Side-chain choices in a minibinder against a UPF0033 domain-containing protein

The target is a bacterial UPF0033 domain-containing protein, and the sequence here may be just one domain of it. Its binding site is mostly helical, a hydrophobic patch bordered by charged and polar side chains.

Target sequence: MTCLRNCIVPKNRKIDIRNVAWPICVLNCKKEVNLMKKGEQMEVLVKDIDVVDNLVALMEQLLDHSIEKYRENKYYRLIIKKDNGN

Starting binder, 63 residues: SNLMESYRADLERAARALVAKGKSDTKRLMTFIDIFEKYDAMGEDDKEYKRAFSEIFLKYADQ

Here is the predicted structure of the unmutated complex.
């Protein structure tokens, strides 16, 4: 059906962990990652570069997720994507 | 119960190891996450244990 993509709204997950204490911030993010379905993406707001490094390593270990990081003025914005399974 | 106390002891031990090594020790962090997720999956008393865990991390996190 040619309109399926127009009828399917991508699920935009967002989590802001800038003010959540380590390591609880990482746990909260991982819990949300566990709920992702194939093809979904999630935006994560992070203040601490050490937490960014934690999340990058965690996603690399999962092997079915990718993570891109973008530096904002006073924080980082991460985009985590779950593979479609190809 | 005794099973829950055993899991709490494992989780506290993992939390202490994580705090002692800090944010840069990804291995300790991932061990802690694995144990935490197993304990969290047990269900019913997760609010109480999460509060107790937060207290553990507040105690050790700034050491």
């Amino acid at each position: 059906m040619t309109c399926l993509r127009n009828c399917i709204v991508p699920k935009n997950r967002k989590i802001d962990i800038r003010n959540v204490a380590w390591p609880i911030c990482v746990l909260n993010c991982k819990k949300e990652v566990n709920l992702m379905k194939k093809g979904e993406q999630m935006e994560v707001l992070v203040k601490d570069i050490d937490v960014v490094d934690n999340l990058v390593a965690l996603m690399e270990q999962l092997l079915d997720h990718s993570i891109e990081k973008y530096r904002e003025n006073k924080y980082y914005r991460l985009i985590i994507k779950k593979d479609n399974g190809n | 119960s005794n099973l829950m106390e055993s899991y709490r002891a494992d989780l506290e031990r993992a939390a202490r190891a994580l705090v002692a090594k800090g944010k840069s020790d990804t291995k300790r962090l991932m061990t802690f996450i694995d144990i935490f997720e197993k304990y969290d999956a047990m269900g019913e008393d997760d609010k109480e244990y999460k509060r107790a865990f937060s207290e553990i991390f507040l105690k050790y996190a700034d050491q």

The target's patch comprises Pro23, Ile24, Val26, Leu27, Ala57 and Leu58, plus Trp22 on a loop. Its polar neighbours are Asn28, Lys30, Lys31, Asn34, Asn54 and Gln61. All structures and binding changes below are computed predictions, and none has been checked by experiment.

1. It would seem that p.Asn2Ser with p.Thr26Phe leaves predicted affinity higher. In binder helix 2, Thr26 only grazes target Ala57, whereas Phe26 lies against Asn54, Ala57 and Leu58. Binder position 2 has no lasting contact either way. The ring's wider coverage is the likelier cause, but neither mutation is tested alone. Both are carried forward.

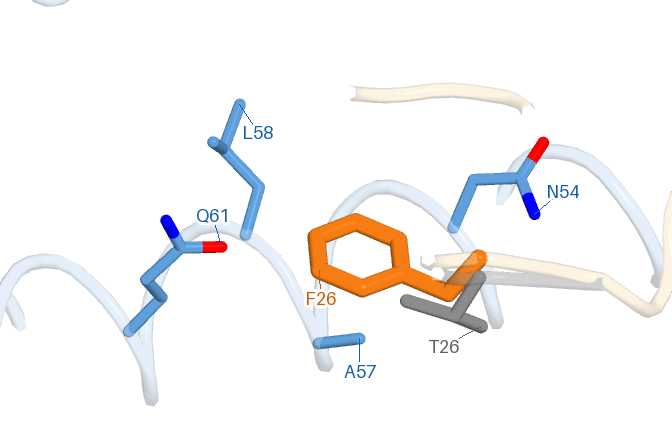
The p.Thr26Phe mutation, with the old side chain gray, the new one orange, and target Asn54, Ala57, Leu58 and Gln61 blue. Here and below, any dashes link polar atoms that lie close in one sampled model; the discussion ignores those that don't recur across predictions.

2. If p.Glu37Trp is applied, binding is predicted to drop sharply. Glu37, in binder helix 2, rests against target Leu27 and forms a salt bridge with Lys30. The variant has no reliable placement on the target, plausibly because tryptophan adds bulk and cannot pair with that positive charge. Glu37 stays.

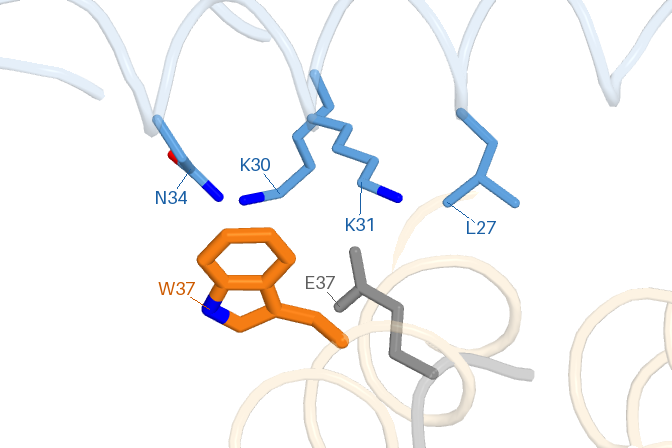
The p.Glu37Trp mutation beside target Leu27, Lys30, Lys31 and Asn34.

3. For p.Lys23Tyr with p.Leu29Tyr, the prediction is a large regression from the best design so far. Binder loop residue Lys23 touches target Trp22 and Asp50, pairs with Asp48 and has a backbone hydrogen bond to Asn54. Binder Leu29, in helix 2, meets target Trp22, Val26 and Asn54. With both tyrosines, no convincing complex emerges. Lost charge or crowding could be responsible, and the pair is dropped.

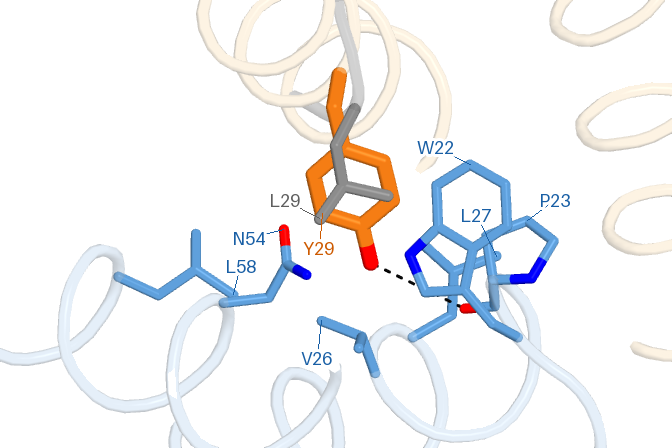
The p.Leu29Tyr mutation among target Trp22, Pro23, Val26, Leu27, Asn54 and Leu58.

4. The p.Lys23Arg variant, built from the best design so far, is modelled as the weaker binder. Arginine keeps the same contacts with target Trp22, Asp48, Asp50 and Asn54, so these do not explain the loss. Lys23 stays.

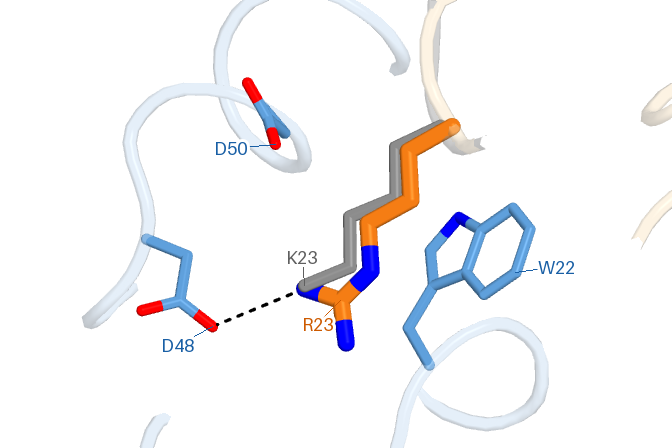
The p.Lys23Arg mutation near target Trp22, Asp48 and Asp50.

5. The p.Glu37Lys variant is expected to bind far less tightly than the best design so far. The salt-bridge partner of target Lys30 becomes a like charge, and the binder's position is now uncertain. Repulsion is a reasonable inference, and the mutation is discarded.

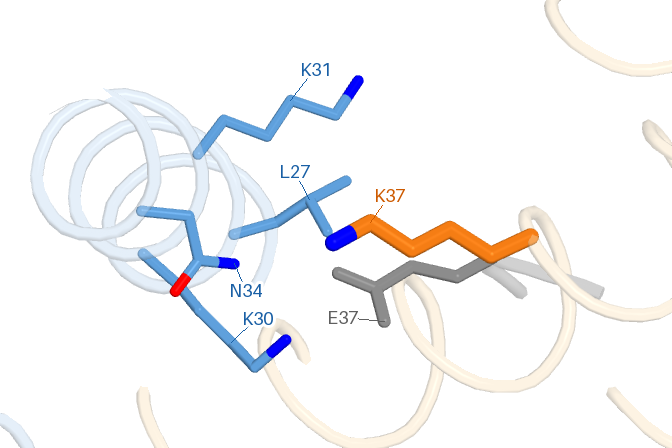
The p.Glu37Lys variant overlaid on the earlier pose, with target Leu27, Lys30, Lys31 and Asn34.

6. It would seem that p.Glu44Ala raises predicted affinity, and it is kept. Neither residue at this binder loop position makes a steady target contact. Elsewhere, binder Asp46 gains a salt bridge to target Lys31 and binder Lys50 a hydrogen bond to target Asn28, while some packing is gained and some lost. The effect may be indirect, through the seating of helix 3.

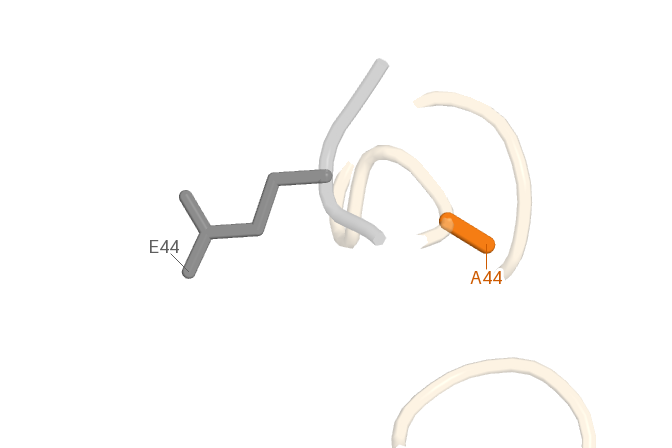
The p.Glu44Ala mutation, with the old binder overlaid on the new pose and no target residue near enough to draw.

7. If p.Ile33Gln is applied, computed binding falls steeply. Ile33, in binder helix 2, sits against target Val26 and Leu27, while the glutamine variant finds no dependable binding position. A polar amide probably suits these hydrocarbon side chains poorly. Ile33 stays.

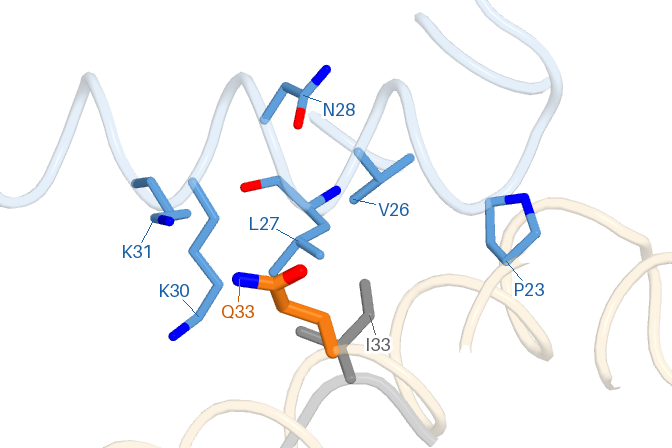
The p.Ile33Gln variant overlaid on the earlier pose, with target residues including Val26, Leu27 and Lys30.

8. For p.Tyr49Met, the prediction is an improvement on the best design so far, and it is carried forward. Neither side chain at this helix 3 position holds a target contact. However, binder Phe36, Glu37 and Ser54 gain contacts with target Lys31, Asn34 and Ile24, respectively. Binder Leu18 and Lys23 let go of target Trp22, and the bridge to target Asp48 is lost. Repacking within the binder may favor engagement through helices 2 and 3.

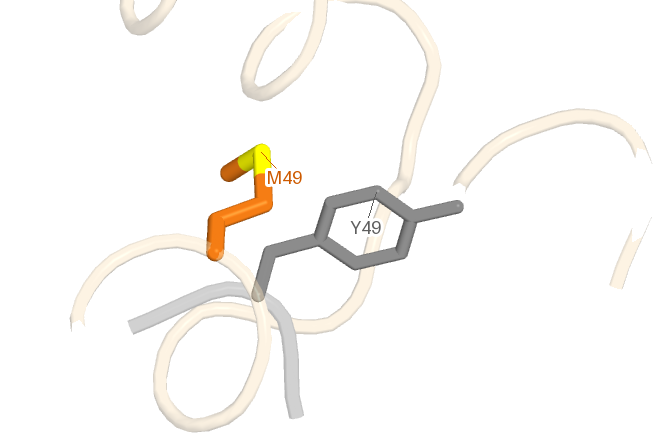
The p.Tyr49Met mutation, with no target residue close enough to show.

9. The p.Leu58Lys variant is modelled as a weaker binder than the best design so far. Leu58 of binder helix 3 covers target Trp22 and Pro23, whereas lysine makes no lasting contact. Those rings seem to prefer a nonpolar neighbour, and leucine is retained.

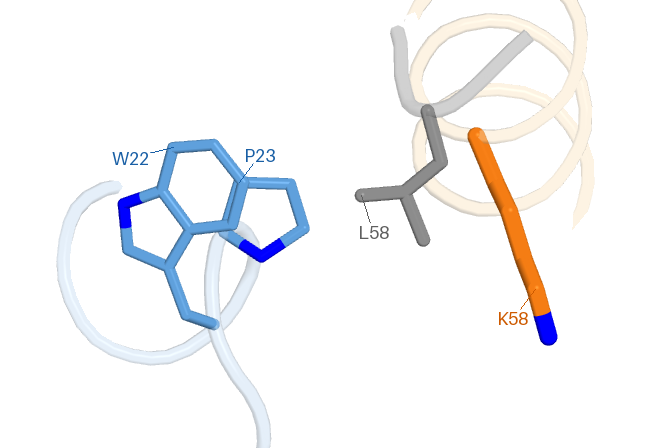
The p.Leu58Lys mutation beside target Trp22 and Pro23.

10. The p.Ala44Gly variant is expected to bind much less tightly. Neither residue engages the target, yet the contacts gained in trial 8 disappear and those with target Trp22 return. Glycine's flexibility may loosen the loop between helices 2 and 3. Ala44 stays.

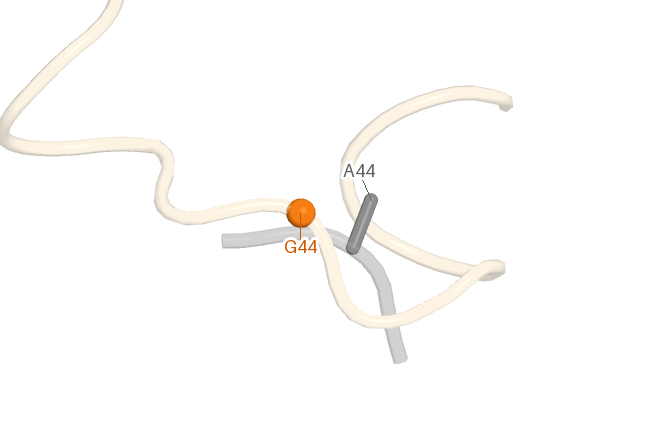
The p.Ala44Gly mutation, with no target residue within drawing range.

11. It would seem that p.Glu37Asp leaves predicted affinity about where it was. Glutamate pairs with target Lys30 and hydrogen-bonds to Asn34, while the shorter aspartate hardly reaches either. Set beside the tryptophan and lysine results, this suggests that negative charge matters more than exact geometry. Glu37 is retained.

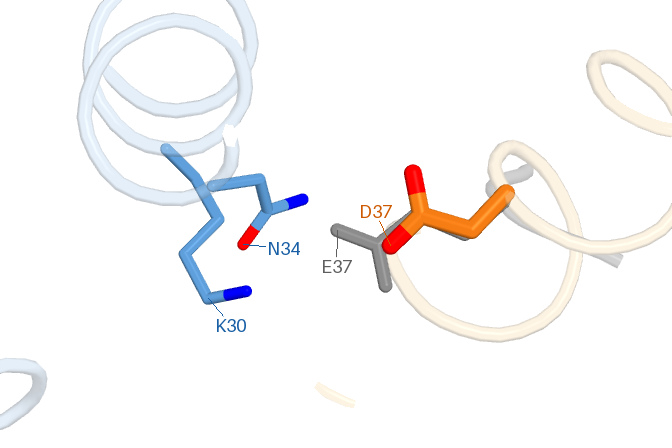
The p.Glu37Asp mutation near target Lys30 and Asn34.

12. If p.Lys21Glu is applied, computed binding stays roughly flat. This position in binder helix 1 has no steady target contact with either charge, which probably explains the tolerance. The mutation is not adopted.

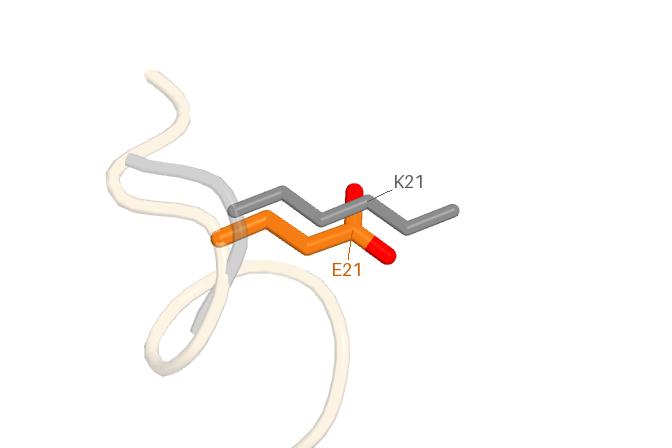
The p.Lys21Glu mutation, with no target residue near enough to appear.

13. For p.Phe36Val, the prediction is a large regression. Phe36, in binder helix 2, spans target Leu27 and Lys31, but valine only brushes Leu27. The bridge from binder Asp46 to target Lys31 is among other contacts lost. Valine appears too short for this surface, and Phe36 stays.

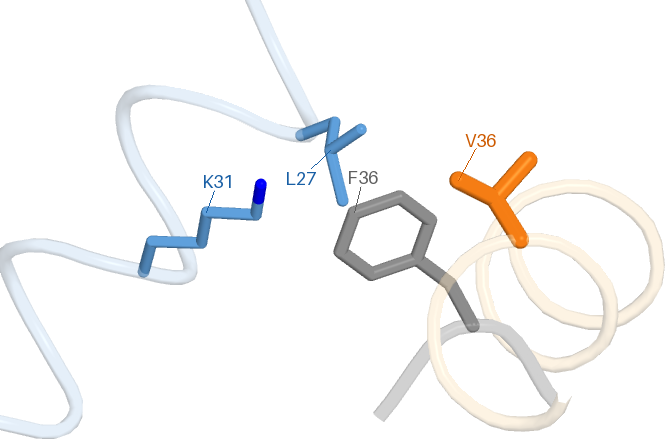
The p.Phe36Val mutation beside target Leu27 and Lys31.

14. The p.Ile33Asp variant is modelled as by far the weaker binder against the best design so far. Isoleucine rests on target Leu27, and with aspartate the complex cannot be placed reliably. Burying a charge against leucine is likely costly, consistent with the glutamine result. Ile33 stays.

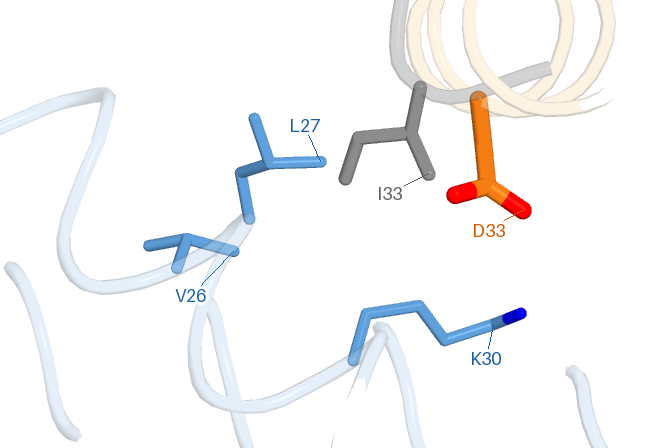
The p.Ile33Asp variant overlaid on the earlier pose, with target Val26, Leu27 and Lys30.

15. The p.Phe57Met variant is expected to bind about as tightly as the best design so far. Both side chains reach from binder helix 3 to target Trp22 and Pro23, so hydrophobic bulk seems sufficient without an aromatic ring. Phe57 is retained.

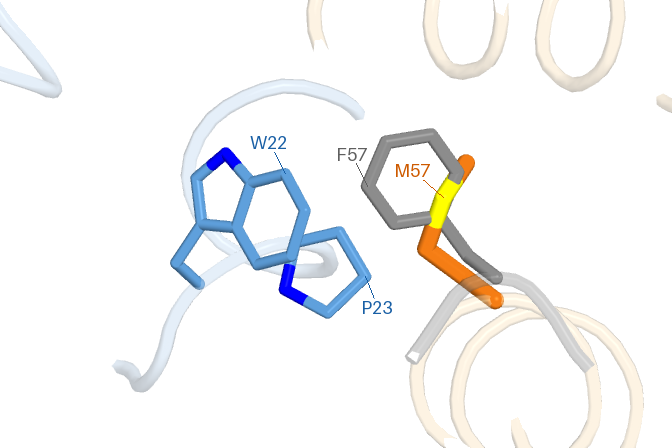
The p.Phe57Met mutation next to target Trp22 and Pro23.

16. It would seem that p.Phe53Trp leaves predicted affinity far lower. Phe53, in binder helix 3, nestles among target Pro23, Ile24 and Leu27. Tryptophan keeps the first two but loses Leu27, and the contacts gained in trial 8 go too. The larger ring may disturb the fit of both helices. Phe53 stays.

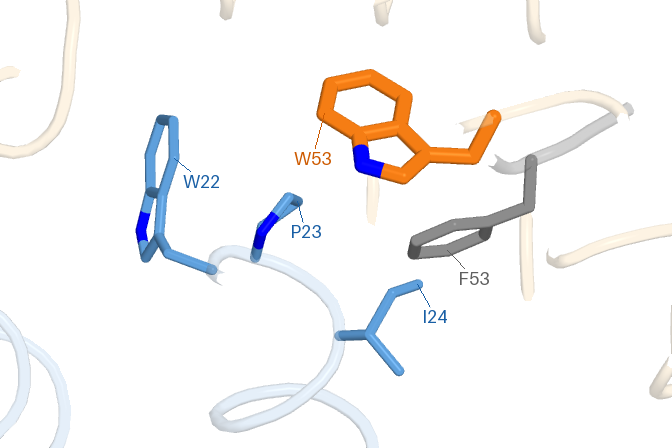
The p.Phe53Trp mutation, with the old binder overlaid on the new pose, near target Trp22, Pro23 and Ile24.

17. If p.Phe53Ile and p.Ser54Trp are applied together, computed binding goes down sharply. Binder Ile53 loses the phenylalanine's contacts, while Trp54 touches target Leu27 as well as the Ile24 that serine meets. The binder shifts, losing its polar links to target Asn28 and Lys31. Either mutation could be responsible, and neither is kept.

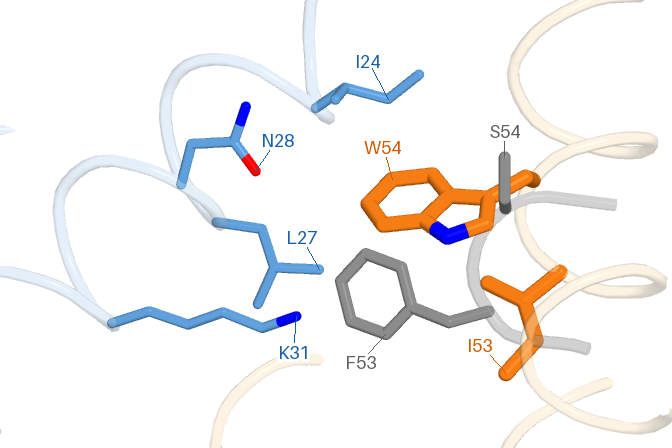
The p.Phe53Ile and p.Ser54Trp mutations, with the old binder overlaid on the new pose, near target Ile24, Leu27, Asn28 and Lys31.

18. For p.Ile33Gln with p.Glu37Gln, the prediction is a large regression. The binder gives up a hydrophobic partner for target Leu27 and a charged one for Lys30, and no trustworthy arrangement emerges. Since p.Ile33Gln is already very damaging alone, this says little about p.Glu37Gln. Both are dropped.

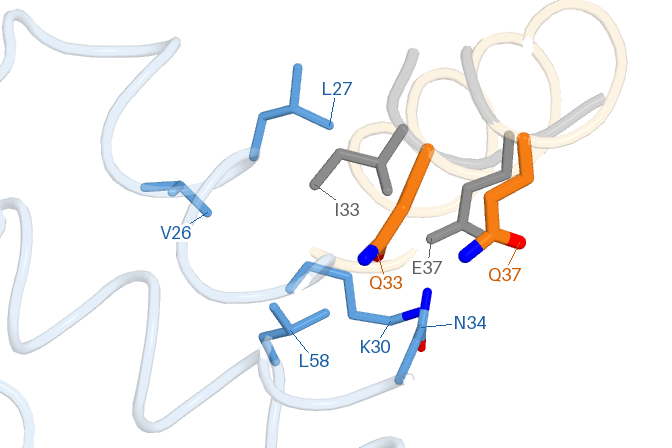
The p.Ile33Gln and p.Glu37Gln variant overlaid on the earlier pose, with target Val26, Leu27, Lys30, Asn34 and Leu58.

The best design overall comes from trial 8 and carries p.Asn2Ser, p.Thr26Phe, p.Glu44Ala and p.Tyr49Met. It is predicted to bind far better than the start, with a confidently modelled interface.

Final sequence: SSLMESYRADLERAARALVAKGKSDFKRLMTFIDIFEKYDAMGADDKEMKRAFSEIFLKYADQ

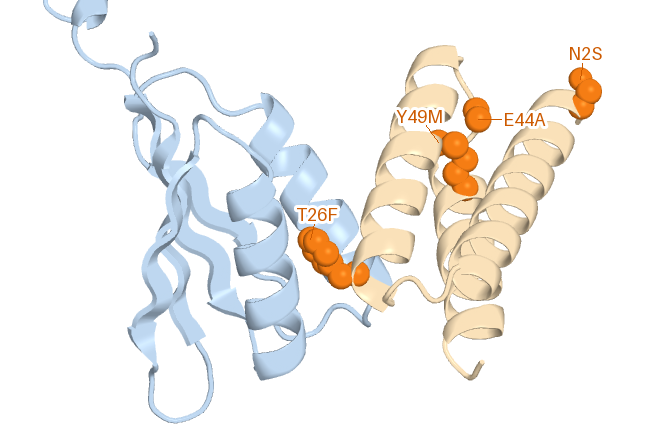
The final complex, with the target pale blue, the binder pale orange and side chains that differ from the start as orange spheres.

Against this target, the predictions favor a hydrophobic face built from binder helices 2 and 3. Binder Ile33, Phe36 and Phe53 surround target Leu27, and size appears to matter, since both valine at 36 and tryptophan at 53 fare badly. Target Trp22 and Pro23 suit phenylalanine or methionine at binder position 57 and leucine at 58. Binder Phe26, Leu29 and Met30 extend the face across target Val26, Asn54, Ala57, Leu58 and Gln61.

At the rim, the models favor an acidic side chain at binder position 37 facing target Lys30, and they pair binder Asp46 with target Lys31. They also prefer binder Lys23 over arginine, along with Ala44 and Met49, which seem to act indirectly. They argue against polar residues at binder position 33, lysine at 37 or 58, tryptophan at 37, and glycine in the loop at 44.